A binder for this site on a putative bacterial PIN-family toxin, a component of a toxin-antitoxin system, has to cover exposed aliphatic and aromatic side chains while accommodating acidic and basic residues interspersed among them. Burying nonpolar surface therefore risks stripping water from a nearby charge. All structures and changes in binding described here were predicted by computation, and none was measured.

Target sequence: MKVIIDTNVLLSAAWKDKTPEEVVLWILSQDDWEWVVSEDILTEYREVIHREKFGLDSEILDRWETIIRELTTLIDINIDIEFPRDKRDAKFLACALISQADYFITGDKDFSEAKKIINTTVISVSAFKNLVIQK

Starting design, a 69-residue minibinder: DEEELIEEFNEWVDYFTAQASTYNDISWDVALALLLFMMLEFEEEFGDEEAYAEMEERYEEFEELRAQQ

Co-folded model of the target and the binder:
């Protein structure tokens, strides 16, 4: 199983919000699940978690920096599409399609129900816990 | 706001349409996925059935271009 994780879910997990942290740590604990990333996604992850306004503790930042560097599966995004605006979601969708990801995990405010985009299920972090982890 | 998201969607459709002659299968899949994602965000946030149907029409017209290549 392959998952793409939205940056806001990672940030919430780094803040130790219960459900986002449980979901991300559960994925990392599963031998048959991969947290898939691209270079552009890693760049966004690092930029966002280090923003001063979020005030994350340096020990927490060091842990999550190690996690995203060492425990993710990096894939190569080789498409020739220029986006006329900086569309944040485009990098996640490109990664999901090229990796054939099973899930794209988003924040709870984004969608009330899981949505299918081609072969990828877009699902909230709470719905992933309730429907995939806790079955 | 609703009008801004509709304008953004139409800009993406126009941009992809102009570049579509250069797209391989992966680029087509990514372009279609982005448009689908924007439509689903629109439906979730606003729920305007008439505007959604218009977006769906534009999406289908763009998708049909793939078969002509």
């Amino acid at each position: 199983m392959k998952v793409i994780i939205d940056t806001n879910v990672l940030l919430s997990a780094a803040w130790k919000d219960k459900t986002p942290e449980e979901v991300v740590l559960w994925i990392l604990s599963q031998d048959d699940w991969e947290w898939v990333v691209s270079e552009d996604i890693l760049t966004e992850y690092r930029e966002v978690i280090h923003r001063e306004k979020f005030g994350l503790d340096s020990e927490i930042l060091d842990r999550w920096e190690t996690i995203i560097r060492e425990l993710t599966t990096l894939i190569d995004i080789n498409i020739d599409i220029e986006f006329p605006r900086d569309k944040r979601d485009a990098k996640f969708l490109a990664c999901a399609l090229i990796s054939q990801a099973d899930y794209f995990i988003t924040g709870d405010k984004d969608f009330s129900e899981a949505k299918k985009i081609i072969n990828t299920t877009v699902i909230s972090v709470s719905a992933f816990k309730n429907l995939v982890i806790q079955k | 706001d609703e009008e801004e998201l509709i304008e953004e969607f139409n800009e993406w459709v126009d941009y992809f349409t102009a570049q579509a002659s250069t797209y391989n299968d992966i680029s087509w899949d990514v372009a279609l996925a982005l448009l689908l994602f924007m439509m689903l965000e629109f439906e979730e946030e606003f729920g305007d059935e008439e505007a959604y149907a218009e977006m769906e029409e534009r999406y289908e017209e763009f998708e049909e271009l793939r078969a002509q290549q």

In the starting model, binder helix 1 lay along the target loop from E82 to K87, with W12, Y15 and F16 against it and E11 paired with R85. Helix 2 ran from target I79 and I98, past L93 and L97, to F104, F111 and I117. Below, residues numbered up to 69 belong to the binder, and higher numbers to the target. Each variant was made from, and compared with, the best design so far, termed the incumbent.

With I26->Q + L40->I, the modelled interface deteriorated. On helix 2, Q26 kept target I98 and hydrogen-bonded to the N78 backbone but gave up I79, while I40 lost the contacts that leucine had made with F111, K115 and I117. The binder also shifted position. The new hydrogen bonding apparently did not repay the lost nonpolar packing, and the starting design was retained.

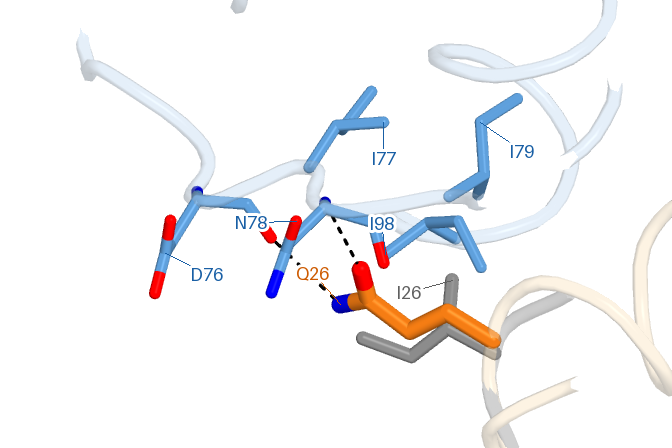
I26->Q near target N78, I79 and I98, with the old binder laid onto the new pose, the old side chain gray, the new one orange and target residues blue. These views use one predicted model apiece and draw its polar contacts as dashes; the description keeps to bonds found in a majority of the models.

Y15->F + I26->Q + E44->Y also made the modelled interface deteriorate. F15 lay against target E82, F83 and P84 without tyrosine's hydrogen bond to the E82 backbone, and Q26 again lacked I79. Y44 traded glutamate's hydrogen bonds with S112 for contact with D110, keeping F111. The polar residue at 26 was a plausible liability shared with the previous variant, but was not isolated. None of these mutations was kept.

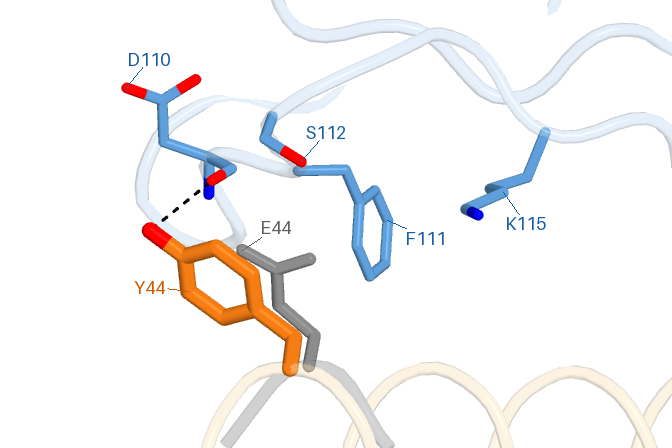
E44->Y beside target D110, F111, S112 and K115.

The combination E11->I + L34->S + F37->M caused the modelled interface to deteriorate. I11 touched target P84 but could not maintain the salt bridge to R85. Serine only grazed F83 and L93, whereas L34 had rested on F83, K87 and A90. M37 stayed in the hydrophobic patch around F104 but lost D89 and I117. Weaker charge pairing and thinner packing could both have contributed, and the starting design remained the incumbent.

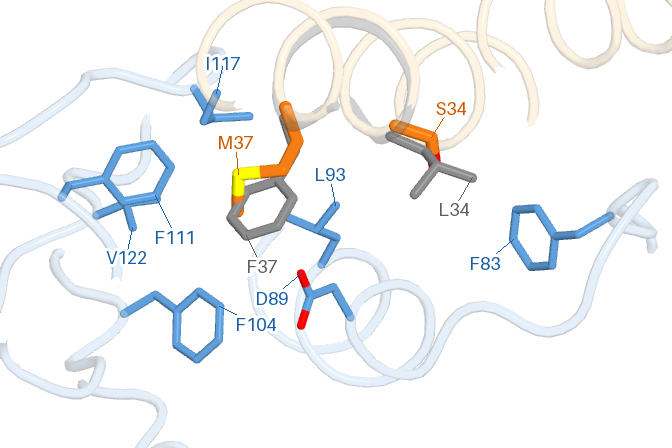
F37->M and L34->S among target F83, D89, L93, F104, F111, I117 and V122.

V30->L + E44->Y improved the modelled interface greatly. In helix 2, the longer L30 kept target I79, A94 and L97 and reached L93 in place of I81, probably filling this nonpolar hollow better. Y44 left S112, lay against K109, D110 and F111, and hydrogen-bonded to the D110 backbone. Because Y44 had also appeared in an unfavorable variant, L30 was an attractive explanation, though the contributions were not separated. Both mutations entered the new incumbent.

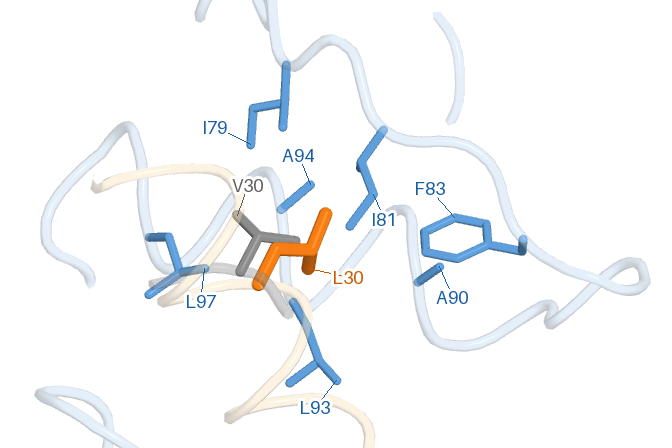
V30->L among target I79, I81, F83, A90, L93, A94 and L97.

After F16->A + M38->L, the modelled interface deteriorated sharply. Alanine removed the helix 1 ring that had met target F83, and L38 lost methionine's marginal contact with K87. Nearby, W12 lost R85 and K87, and Y15 lost F83, suggesting that F16 helped seat this stretch of helix on the loop. The variant was discarded.

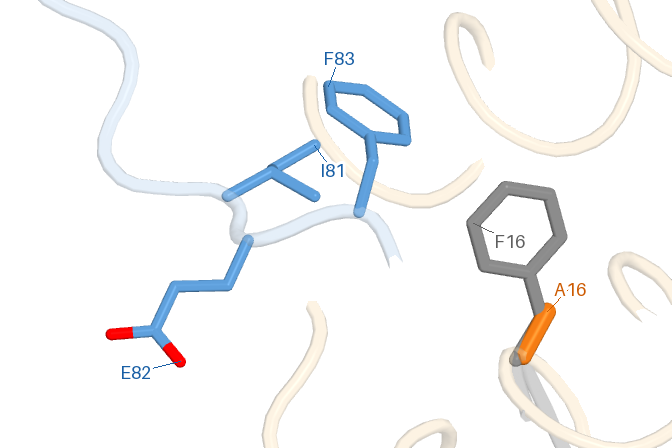
F16->A opposite target I81, E82 and F83.

A large deterioration of the modelled interface followed F16->Y + E41->R + E45->R. Y16 kept target F83 and added I81. E41 had paired with K87 and K109 while sitting near the like-charged D89; arginine paired instead with D89, D108 and D110. R45, at a position previously without steady contact, also paired with D110. These new salt bridges did not explain the result, although Y15 lost F83 and F37 lost F104. The incumbent was unchanged.

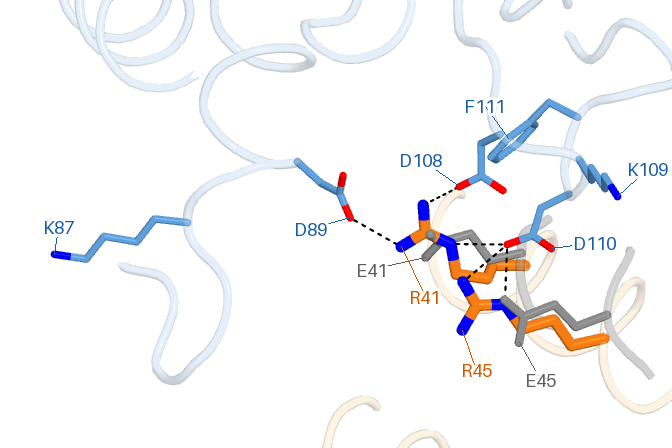
E41->R and E45->R near target K87, D89, D108, K109, D110 and F111.

For I26->Q + L30->V + L36->E, the modelled interface deteriorated severely, and no binding arrangement could be predicted reliably. In the incumbent, I26 had covered target I79 and I98, L30 had filled the hollow beside L93, and L36 had met I117. Shortening one of these helix 2 side chains and making the others polar probably removed too much hydrophobic surface, and the mutations were dropped.

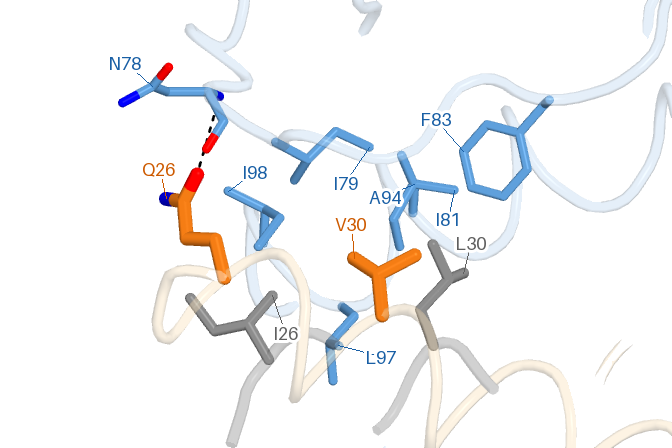
L30->V and I26->Q near target N78, I79, I81, F83, A94, L97 and I98.

F16->L + E41->V produced a steep deterioration of the modelled interface and left the binder's placement uncertain. Leucine replaced the aromatic partner of target F83. Valine removed the repulsion with D89, but also the means of pairing with K87 and K109. Either loss might have mattered, and neither mutation was retained.

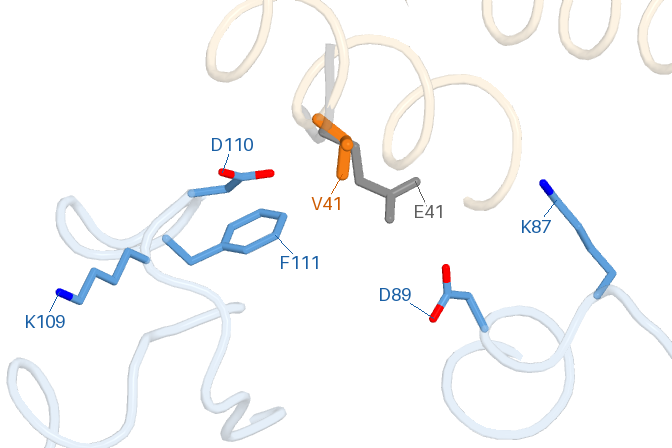
E41->V near target K87, D89, K109, D110 and F111.

The variant F16->L + L36->V + L40->K likewise gave a heavily deteriorated modelled interface with no dependable pose. Besides removing the ring at 16, it shortened the side chain that had reached target I117 and put a positive charge where L40 had met F111, K115 and V122. Lysine seemed ill suited to nonpolar neighbors and another lysine. The incumbent stood.

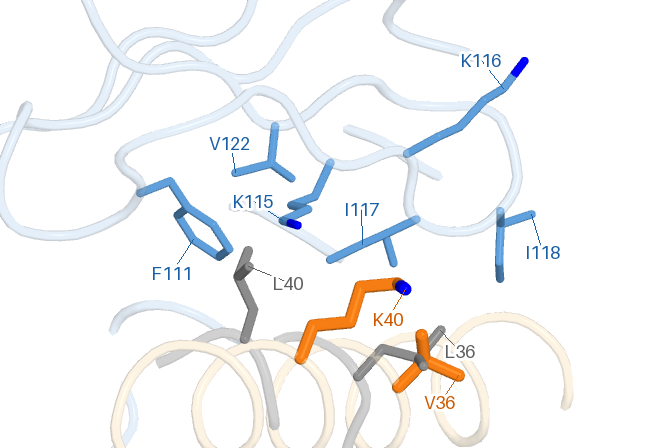
L40->K and L36->V near target F111, K115, K116, I117, I118 and V122.

When A31->K + L34->M + Y44->D was introduced, the modelled interface deteriorated greatly, and the binder could not be placed with confidence. A31 had only brushed target I81, L34 had contacted F83, A90 and L93, and Y44 had covered K109 to F111. Lysine brought charge toward a nonpolar surface, methionine added flexibility, and aspartate replaced a ring with an acid near D110. Any of these could have been responsible, and all were discarded.

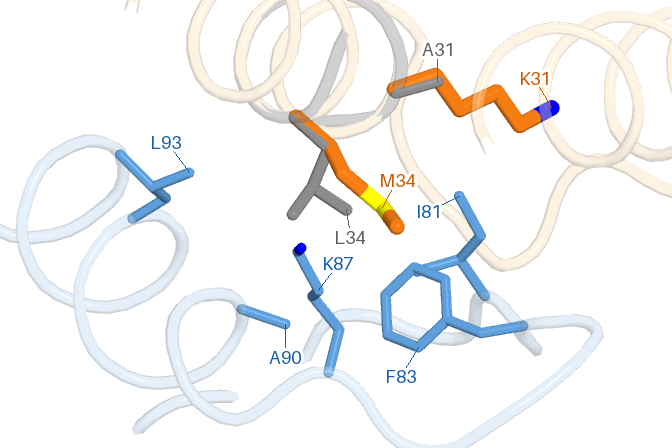
L34->M and A31->K near target I81, F83, K87, A90 and L93, with the variant laid onto the earlier design's pose.

L30->V + L40->E led to a major deterioration of the modelled interface, again without a credible pose. Valine undid the extension toward target L93, and glutamate put a charge where leucine had covered F111 and V122. The starting design had docked with V30, so the acid at 40 probably contributed, despite the nearby K115. Both leucines were kept.

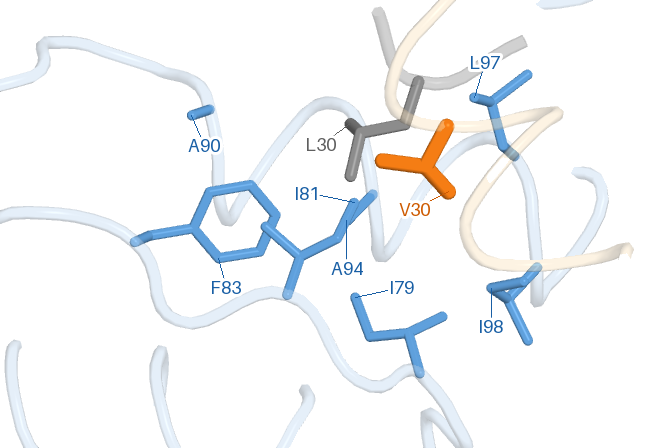
L30->V among target I79, I81, F83, A90, A94, L97 and I98.

With D29->V + L30->Y, the modelled interface deteriorated drastically and the pose became unreliable. D29 had rested on target L97, a neighbor that should suit valine chemically. Tyrosine, however, may have been too bulky or polar for the hollow lined by I79, L93, A94 and L97. No trustworthy contacts were available to test this, and the incumbent was retained.

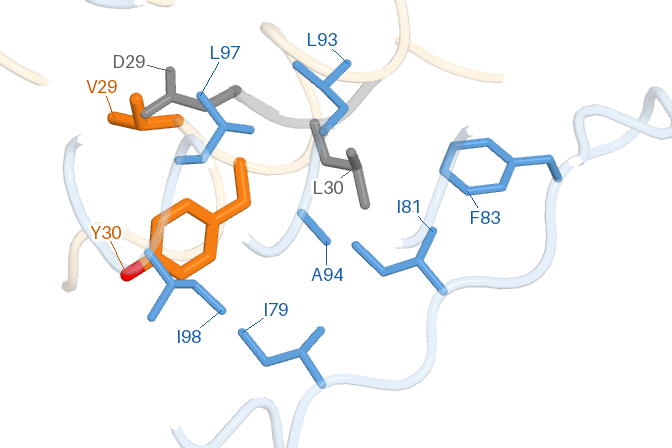
L30->Y and D29->V near target I79, I81, F83, L93, A94, L97 and I98.

E8->L + S27->V + A31->W resulted in a marked deterioration of the modelled interface. On helix 1, L8 touched target R85 but forfeited glutamate's salt bridge to K87. V27 only skimmed I81, much as serine had, whereas W31 settled against I81 and F83. Meanwhile W12 and Y15 both lost F83, suggesting that the added indole competed with helix 1 for that ring. The variant was set aside.

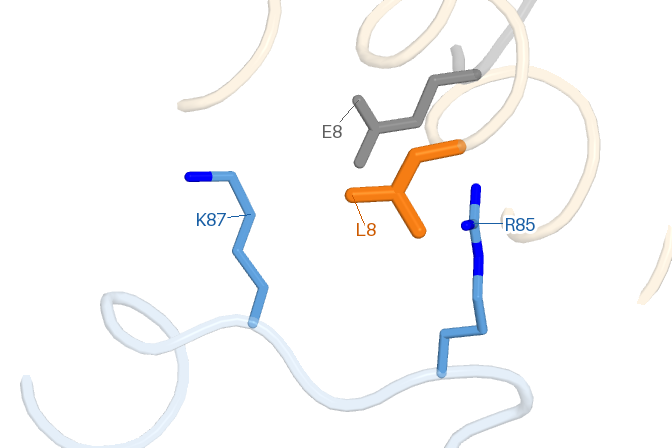
E8->L beside target R85 and K87.

Y15->F + S27->E improved the modelled interface. F15 kept tyrosine's contacts with target E82, F83 and P84; the hydrogen bond to E82 was already absent in the incumbent, so the hydroxyl was probably dispensable. E27 made firmer contact with I81 than serine had, presumably through its methylene groups, and L30 also gained I81. Neither mutation was isolated, and both were carried forward.

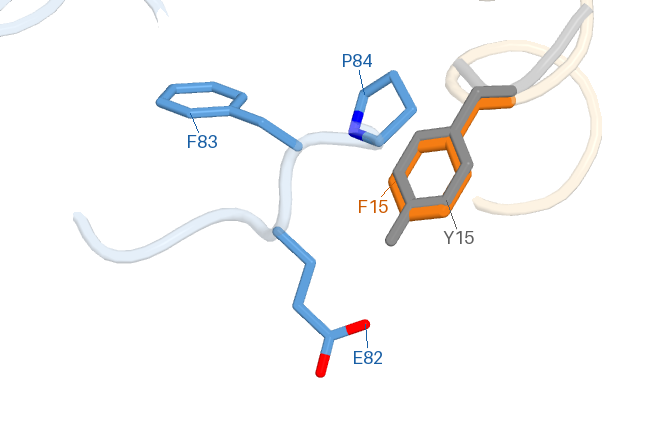
Y15->F against target E82, F83 and P84.

On introducing W12->D + L34->V + F37->Y, the modelled interface improved. D12 gave up tryptophan's contact with target F83, kept P84 and formed salt bridges with R85 and K87, while E8 gained a salt bridge and a backbone hydrogen bond to R85. An acid thus appeared to suit this basic loop, although E41 lost K87. V34 kept F83 but not A90 or L93, and Y37 preserved phenylalanine's contacts with D89, L93, F104 and I117. The three mutations passed together into the incumbent.

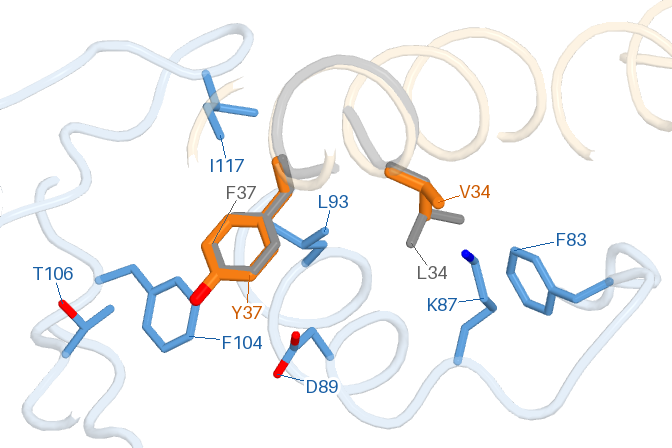
F37->Y and L34->V near target F83, K87, D89, L93, F104, T106 and I117.

A33->L + Y37->A made the modelled interface deteriorate substantially. L33 kept target L93 and extended to I117 and I118, but A37 lost D89, F104 and I117 and only grazed L93, while L40 lost V122. Added bulk one turn away apparently could not replace the ring in this patch, so both mutations were rejected.

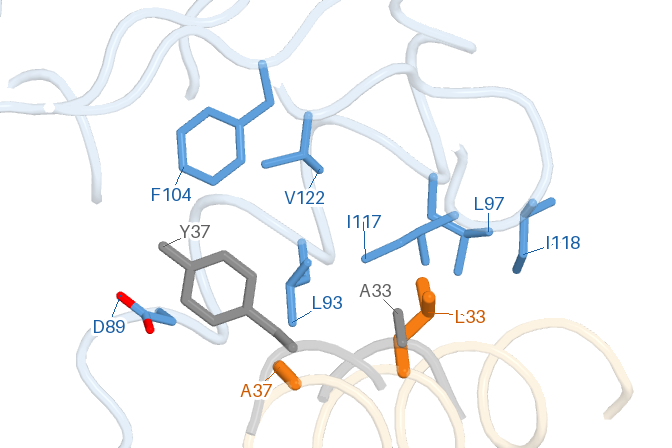
Y37->A and A33->L near target D89, L93, L97, F104, I117, I118 and V122.

The best design overall carried W12->D + Y15->F + S27->E + V30->L + L34->V + F37->Y + E44->Y. Its modelled interface was confidently predicted and greatly improved over that of the starting design.

Final sequence: DEEELIEEFNEDVDFFTAQASTYNDIEWDLALAVLLYMMLEFEYEFGDEEAYAEMEERYEEFEELRAQQ

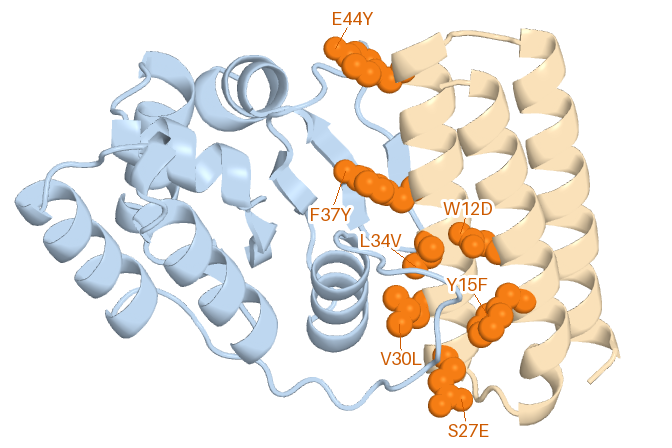
The whole final complex, with the target pale blue, the binder pale orange and side chains that differ from the start as orange spheres.

Because mutations were always combined, the preferences at individual positions remained inferences. The predictions favored a hydrophobic face on binder helix 2: isoleucine at 26 against target I79, leucine at 30 in the hollow by L93, A94 and L97, valine or leucine at 34 against F83, leucine at 36 against I117, an aromatic ring at 37 on F104, and leucine at 40 against F111 and V122. This face was flanked by E27 on target I81, E41 paired with K109, and Y44 over K109 to F111. On helix 1, they favored phenylalanines at 15 and 16 around target F83, with acids at 8, 11 and 12 facing R85 and K87. They disfavored variants that replaced F16 or E41, removed the ring at 37, shrank or enlarged L30, added bulk at 31, or put polar or charged side chains at 26, 34, 36 or 40.